# Fitting a Minibinder to a GIY-YIG Nuclease Family Protein

A surface that mixes nonpolar side chains with polar and charged ones poses a double problem: a binder must cover the first without depriving the others of hydrogen-bonding partners. The target here, a GIY-YIG nuclease family protein from Deefgea (possibly a single domain of it), presented such a surface, built from helices, strands and loops. All structures and outcomes below were predicted by a structural model and, though plausible, have not been verified by experiment.

Target sequence: MTWFVYILVCRGNRLYTGVTTDIERRYVQHLNGKGARYTRAFPPERILIRWLCNDQRVALRVEYAIKQLTTAQKWALVAESSSLGEELRCIDGIWTEVKLKELKV

Starting minibinder, 63 residues: MSLRERYRELVKKLAGEPKNVALLLSHFIDKDKPYTLVLIITDDGVYTVTLDENDEIVEVRKR

A model of the two together, with the target as the first chain:
């Protein structure tokens, strides 16, 4: 099952970070006021970026980490981001790919 | 030293030798100084690392 981490731009240039298996359906839920308290207060205007994750565990951890970032750091991820490894890939944007060998025990 | 090798040492320093690792990197400017944001995603958690223009660690948080 495919998991995505995404960032929305909402009213007032506010940013919302979420996870889903279906970004388009989730976006419609946000538009209809059935997504989250935050996006009811600040309705979404568009999807800025999304990352494909291997599974829900990775997606939830990435979402948590992004939610702890400052607004400036979130905009930096939207403007330019790179991924290394196989567990996270950006779907929308230009990637500077640097591969890191897996560390195994 | 390649970027791969530099970030491998960072991962080893902070997370040891995780079975799976993925990195998300981004550059940003704060108060006219450049920084690099590095998210290290492992099976055991996520590390948020901020590096300065000299690639020195300024902040680390584990989630």
């Amino acid at each position: 099952m495919t998991w995505f981490v995404y960032i929305l731009v909402c009213r007032g240039n506010r940013l919302y970070t979420g996870v889903t298996t279906d970004i388009e359906r989730r976006y419609v839920q946000h538009l209809n006021g059935k997504g989250a308290r935050y996006t009811r207060a600040f309705p979404p205007e568009r999807i800025l970026i999304r990352w494909l994750c291997n599974d829900q565990r990775v997606a939830l951890r990435v979402e948590y980490a992004i939610k702890q970032l400052t607004t400036a750091q979130k905009w930096a991820l939207v403007a330019e981001s790179s991924s290394l490894g196989e567990e996270l890939r950006c779907i929308d944007g230009i990637w500077t790919e640097v591969k890191l060998k897996e560390l195994k025990v | 030293m390649s970027l791969r090798e530099r970030y491998r040492e960072l991962v080893k320093k902070l997370a040891g030798e995780p079975k799976n690792v993925a990195l998300l990197l981004s550059h940003f400017i704060d108060k006219d100084k450049p920084y690099t944001l590095v998210l290290i995603i492992t099976d055991d958690g996520v590390y948020t690392v901020t590096l300065d223009e000299n690639d020195e660690i300024v902040e680390v948080r584990k989630r």

Each round made one or more replacements in the parent sequence, the best binder found up to that point.

## Round 1: Gly45Ala

Gly45Ala, in the binder's third strand, was predicted to make little difference. The model could not place the binder reliably with or without the added methyl group, and the starting sequence remained the parent.

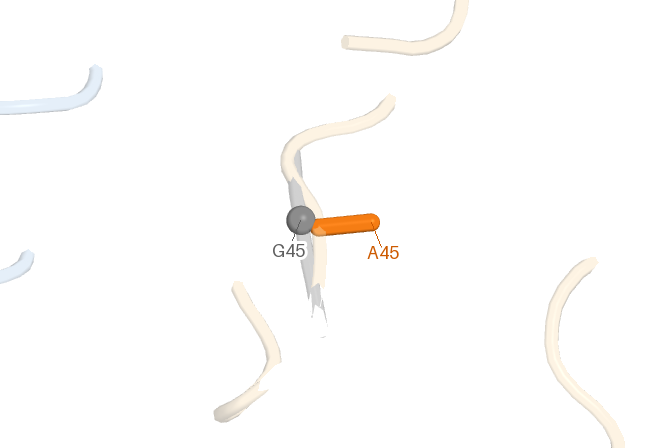
Gly45Ala, with the old binder overlaid on the new pose, the old residue gray and the new orange; target residues, blue in close-ups, are too distant to appear. The close-ups each come from a single predicted structure, whose polar contacts are dashed; the text counts only contacts that most of the models share.

## Round 2: Arg4Met, Phe28Tyr and Arg63Asp

Together, Arg4Met, Phe28Tyr and Arg63Asp gave a large predicted gain. A defined complex now emerged. Met4, in the binder's helix, lay against target Glu87, and Asp63, ending the fourth strand, met target Tyr64. Tyr28, in the first strand, contacted target Ala76 and Gln73 and hydrogen-bonded to the latter, which a phenylalanine side chain is not equipped to do. This round could not apportion the credit, and all three replacements were carried forward.

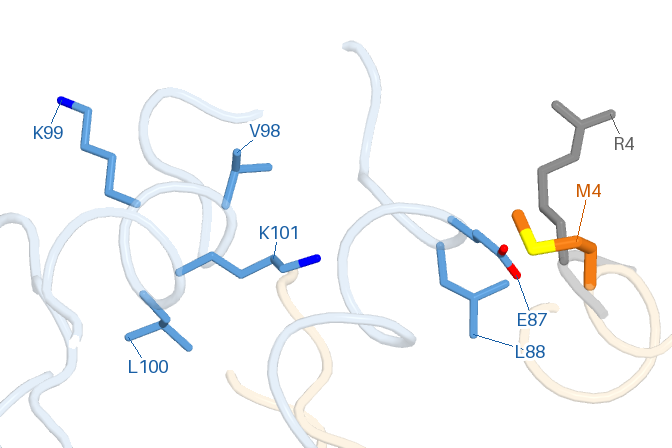
Arg4Met, with target Glu87, Leu88 and Val98 through Lys101.

## Round 3: Met4Ile and Leu37Thr

With Met4Ile and Leu37Thr, the design was far less likely to bind, by the model. Met4 had touched target Glu87, while Leu37, in the second strand, had nestled against target Leu69, Gln73 and Leu77. The variant had no dependable placement. A shorter, polar threonine probably suited those leucines poorly, although the branched isoleucine may also have mattered. Both were discarded.

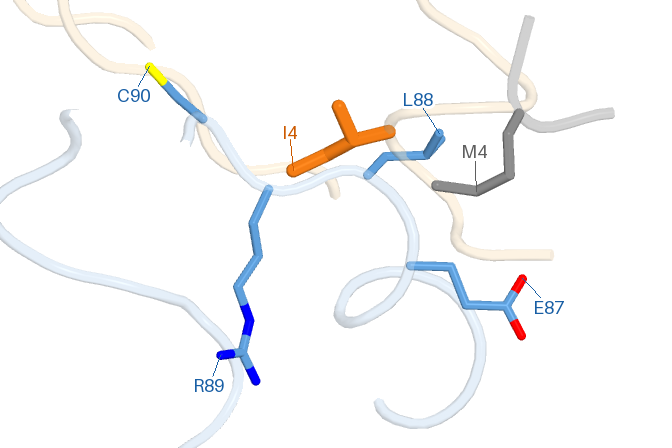
Met4Ile overlaid on the earlier pose, with target Glu87 through Cys90.

## Round 4: Tyr7His and Leu39Asp

Tyr7His and Leu39Asp were predicted to be very harmful as a pair, and were dropped. Tyr7, in the helix, had lacked a consistent target partner, and Leu39, in the second strand, had only grazed target Ile66, yet the defined complex vanished. Such sparse contacts explained little; a charge in nonpolar surroundings may have disturbed the interface or the binder's own fold.

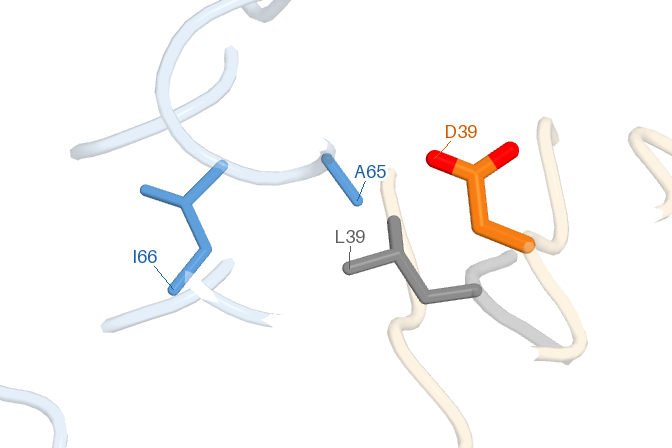
Leu39Asp, with target Ala65 and Ile66.

## Round 5: Arg8Lys and Leu25Val

After Arg8Lys and Leu25Val, the modelled interface improved. The binder shifted, and Lys8 in its helix rested on target Trp95, whereas arginine had made no lasting contact. In the first strand, Val25 merely brushed target Ser83 and Leu84, where leucine had pressed against Leu84. Lysine's methylene chain can lie along an aromatic ring, and the smaller valine may have permitted the shift. Both entered the parent sequence.

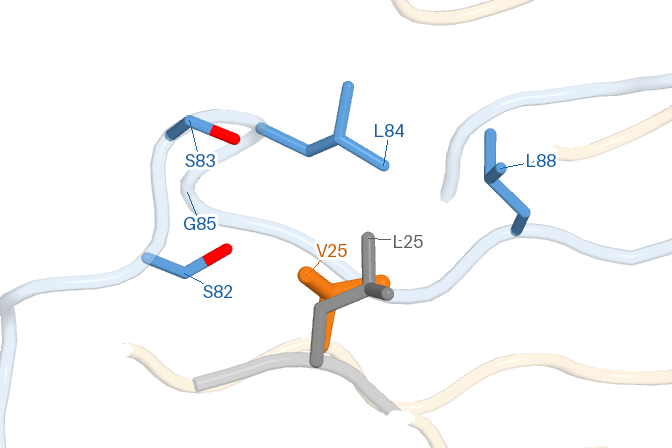
Leu25Val, with target Ser82 through Gly85 and Leu88.

## Round 6: Asp63Arg

Asp63Arg, which restored the starting residue, caused a large predicted loss. Asp63 had contacted target Tyr64 and made a backbone hydrogen bond to target Arg61. The variant docked differently, with Arg63 touching target Ala76, bonding through its backbone to target Gln73 and forming a salt bridge with target Glu80. The earlier arrangement plausibly favored a negative charge near the target's arginine. Aspartate was retained.

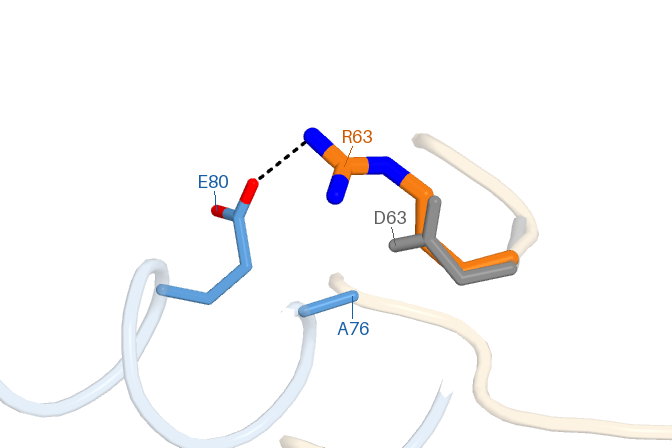
Asp63Arg, with the old binder overlaid on the new pose, beside target Ala76 and Glu80.

## Round 7: Asp43Tyr

The loop replacement Asp43Tyr was predicted to be harmless but offered no clear advantage. Aspartate had skimmed target Val58; tyrosine lay against target Asp55, Arg57 and Val58 and added a backbone hydrogen bond to that arginine. More contact did not translate into a better design, and the parent sequence stood.

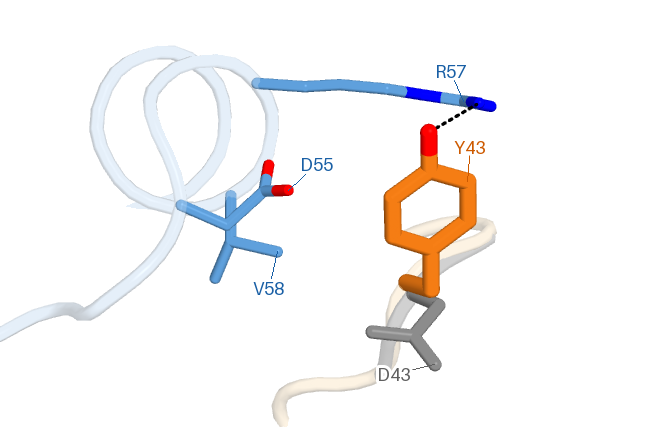
Asp43Tyr, with target Asp55, Arg57 and Val58.

## Round 8: Ala22Glu and Asp44Asn

With Ala22Glu and Asp44Asn, the modelled interface deteriorated sharply. Ala22, in the first strand, had lightly touched target Leu88. Glutamate formed a salt bridge with target Arg89 but also approached the like charge of target Glu87. In the loop, Asn44 made a backbone hydrogen bond to target Arg61, which aspartate had scarcely reached. Meanwhile, binder Asp63 lost its bond to that arginine, and the binder's own Arg61 lost its hold on target Ala65 and Gln68. Repulsion and these losses may have outweighed the new bonds. Neither replacement was kept.

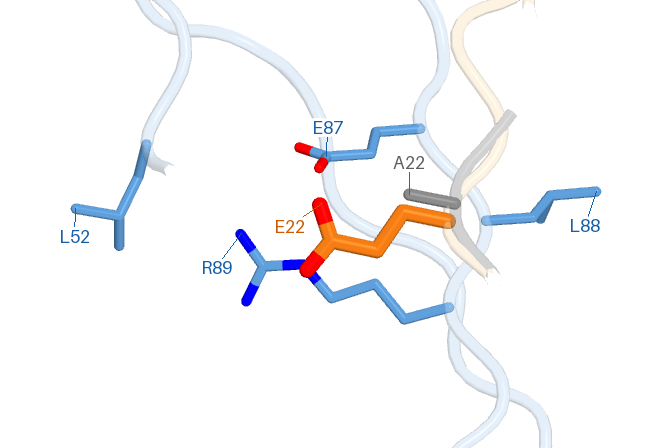
Ala22Glu, with target Leu52, Glu87, Leu88 and Arg89.

## Round 9: Tyr7Phe and Tyr28Arg

Tyr7Phe with Tyr28Arg made binding much less likely, by the model, and was rejected. The binder adopted another orientation, in which position 7 grazed target Trp95 instead of Leu88. Arg28 lay on target Leu84, without tyrosine's hydrogen bond to target Gln73 or its contact with target Ala76. Losing those interactions was a plausible cause, though not an isolated one.

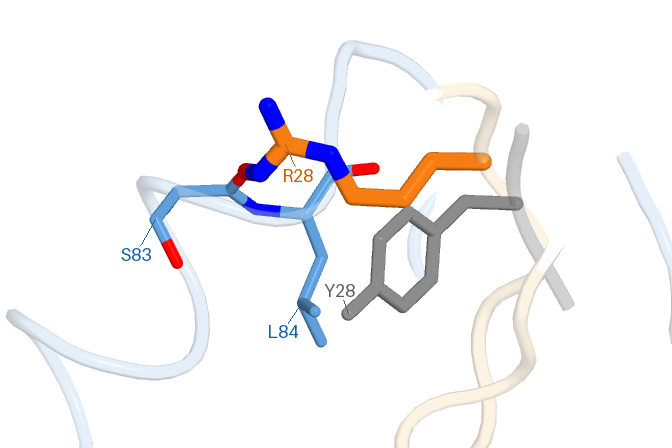
Tyr28Arg, with the old binder overlaid on the new pose, beside target Ser83 and Leu84.

## Round 10: Tyr7Met, Leu23Ala and Tyr28Ser

Combining Tyr7Met, Leu23Ala and Tyr28Ser produced a heavy predicted loss. Leu23, in the first strand, had paired backbones with target Leu88 and contacted both it and target Trp95. In the variant's different pose, Ala23 only brushed target Ile91, and Ser28 left target Gln73 to skim Leu84. Met7 reached target Trp95, but this apparently could not offset shrinking two interface side chains. The parent sequence was unchanged.

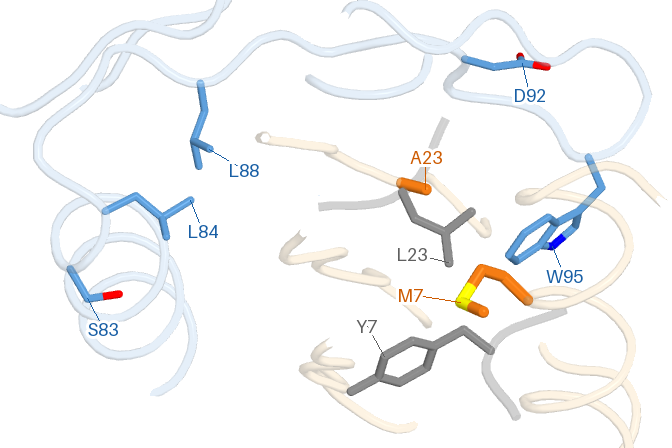
Leu23Ala and Tyr7Met, with target Ser83, Leu84, Leu88, Asp92 and Trp95.

## Round 11: Leu23Val, Ser26Arg and Ile41Leu

The set Leu23Val, Ser26Arg and Ile41Leu was predicted to be severely harmful and was not adopted. Besides the contacts of Leu23, the parent had placed first-strand Ser26 against target Ala76 and second-strand Ile41 against target Val62. No reliable complex remained. Arginine may have been too bulky for serine's place, but the other replacements could have contributed.

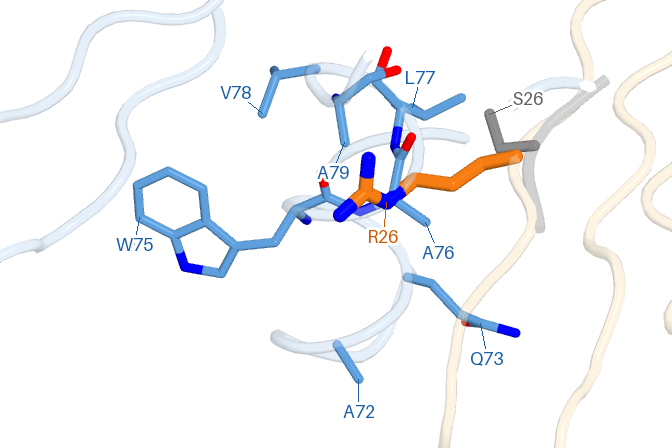
Ser26Arg overlaid on the earlier pose, with target residues including Gln73, Ala76 and Leu77.

## Round 12: Met4Gln, Val21Ala and Leu37Glu

Met4Gln, Val21Ala and Leu37Glu left the design far less likely to bind, by the model. Met4 had contacted target Leu88 and Glu97. Val21, in the first strand, had paired backbones with target Cys90 and touched target Trp95, while Leu37 had covered target Leu69 and Leu77. The variant found no convincing position, probably because each replacement reduced nonpolar character. All were discarded.

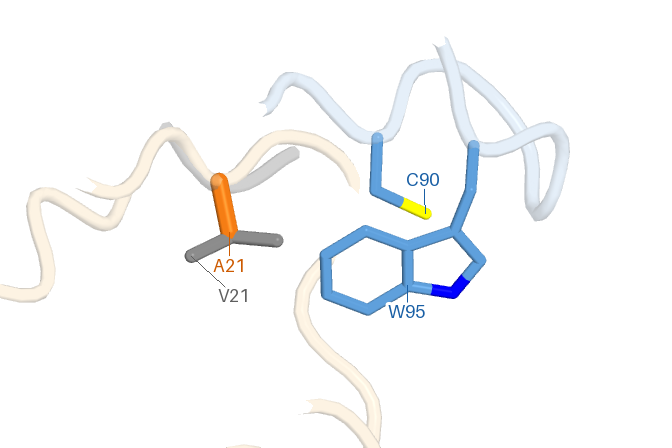
Val21Ala overlaid on the earlier pose, with target Cys90 and Trp95.

## Round 13: Leu23Val, Ser26Tyr and Ile41Phe

On introducing Leu23Val, Ser26Tyr and Ile41Phe, the modelled interface deteriorated greatly. Val23 kept the backbone bond to target Leu88 but lost target Trp95. Tyr26 met target Leu77 and Leu84 instead of Ala76, and Phe41 met target Arg61 instead of Val62. As the binder shifted, its Val25 gained a backbone bond with target Glu86, but its Leu24 left target Trp51, and its Val46 and Asp63 lost interactions with target Arg61. The larger rings may have pushed the surfaces out of alignment. The parent sequence was retained.

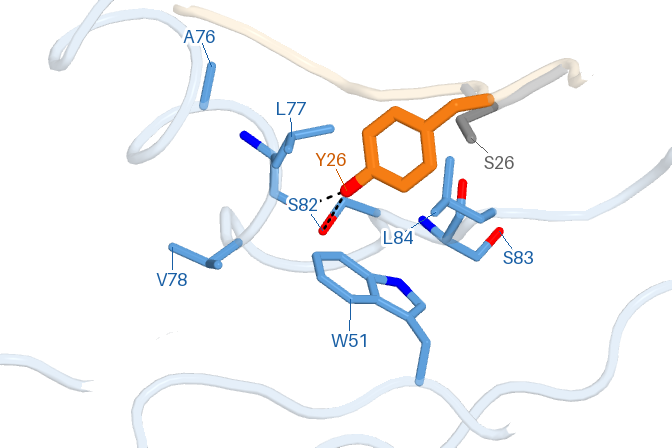
Ser26Tyr, with the old binder overlaid on the new pose, among target residues including Trp51, Ala76, Leu77 and Leu84.

## Round 14: Ser26Gly

Ser26Gly was predicted to be helpful and was carried forward. Serine had pressed on target Ala76, whereas glycine made only glancing contact with target Ala76, Leu77 and Glu80. Elsewhere, binder Leu39 now settled against target Leu77. Removing the side chain probably let the binder's sheet fit more closely against this target helix, consistent with the losses in variants containing arginine or tyrosine here.

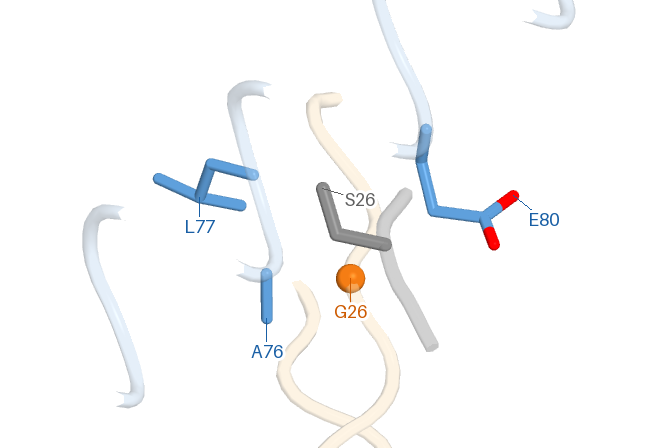
Ser26Gly, with target Ala76, Leu77 and Glu80.

## Round 15: Gly45Ser

Gly45Ser brought no clear predicted gain or loss, so glycine stayed. Both residues only just reached target Arg61. Binder Asp63 lost its backbone hydrogen bond to that arginine, suggesting that this bond alone was not decisive.

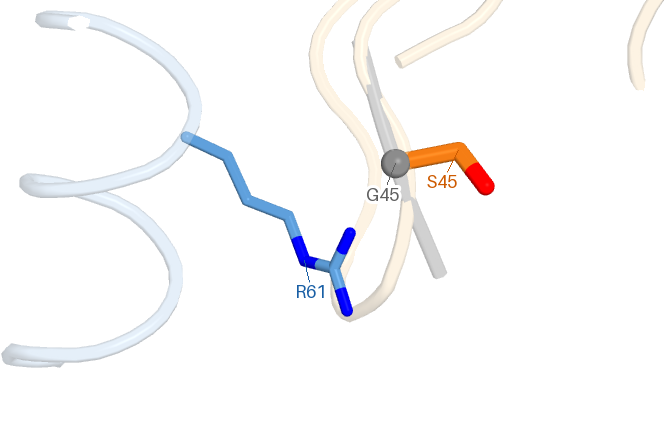
Gly45Ser, with target Arg61.

## Round 16: Leu24Met

Leu24Met, in the first strand, left the design about as likely to bind, by the model. Methionine preserved leucine's contact with target Trp51 and also reached target Leu77 and Leu88. The cost of ordering a more flexible side chain may have cancelled the added contact. Leucine was kept.

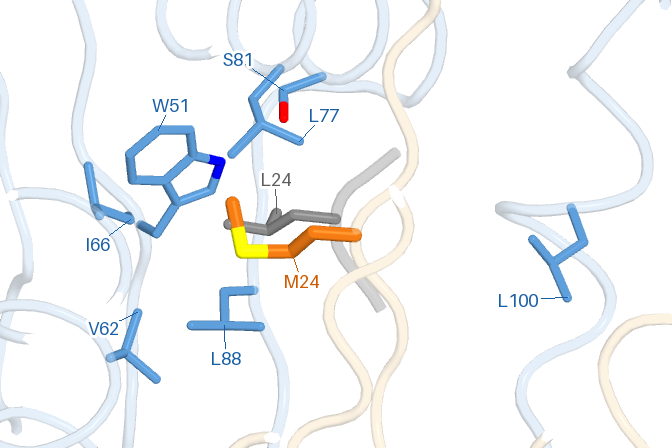
Leu24Met, with target residues including Trp51, Leu77 and Leu88.

## What the Target Asked of a Binder

The best design came from round 14 and carried Arg4Met, Arg8Lys, Leu25Val, Ser26Gly, Phe28Tyr and Arg63Asp. Its interface was confidently modelled and represented a large predicted gain over the start.

Final sequence: MSLMERYKELVKKLAGEPKNVALLVGHYIDKDKPYTLVLIITDDGVYTVTLDENDEIVEVRKD

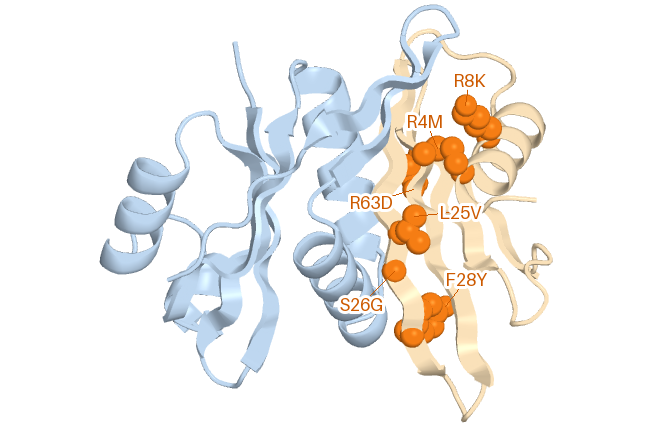
The final complex, with the target pale blue, the binder pale orange and side chains that differ from the start as orange spheres.

The predictions favored a binder that paired backbones with the target, joining binder Lys19, Val21 and Leu23 to target Asp92, Cys90 and Leu88, respectively. Nonpolar contacts surrounded this seam. Binder Lys8, Val11 and Val21 gathered on target Trp95, Met4 lay on target Leu88, and leucine or methionine at position 24 covered target Trp51. Binder Leu37 and Leu39 met target Leu77, while Ile41 and Val46 met target Val62.

Against the target's helices, the model preferred glycine to serine at binder position 26 and aspartate to arginine at 63, the two preferences shown by single replacements. The favored design also offered hydrogen bonds from Tyr28 to target Gln73 and from His27 to target Glu80.

Less certainly, because these changes came in groups, the predictions argued against bulk at binder position 26, smaller side chains at 21 and 23, polar or charged ones at 37 and 39, glutamate at 22, and giving up Tyr28 or Ile41. They favored a close fit across the whole surface over extra contacts at any one position.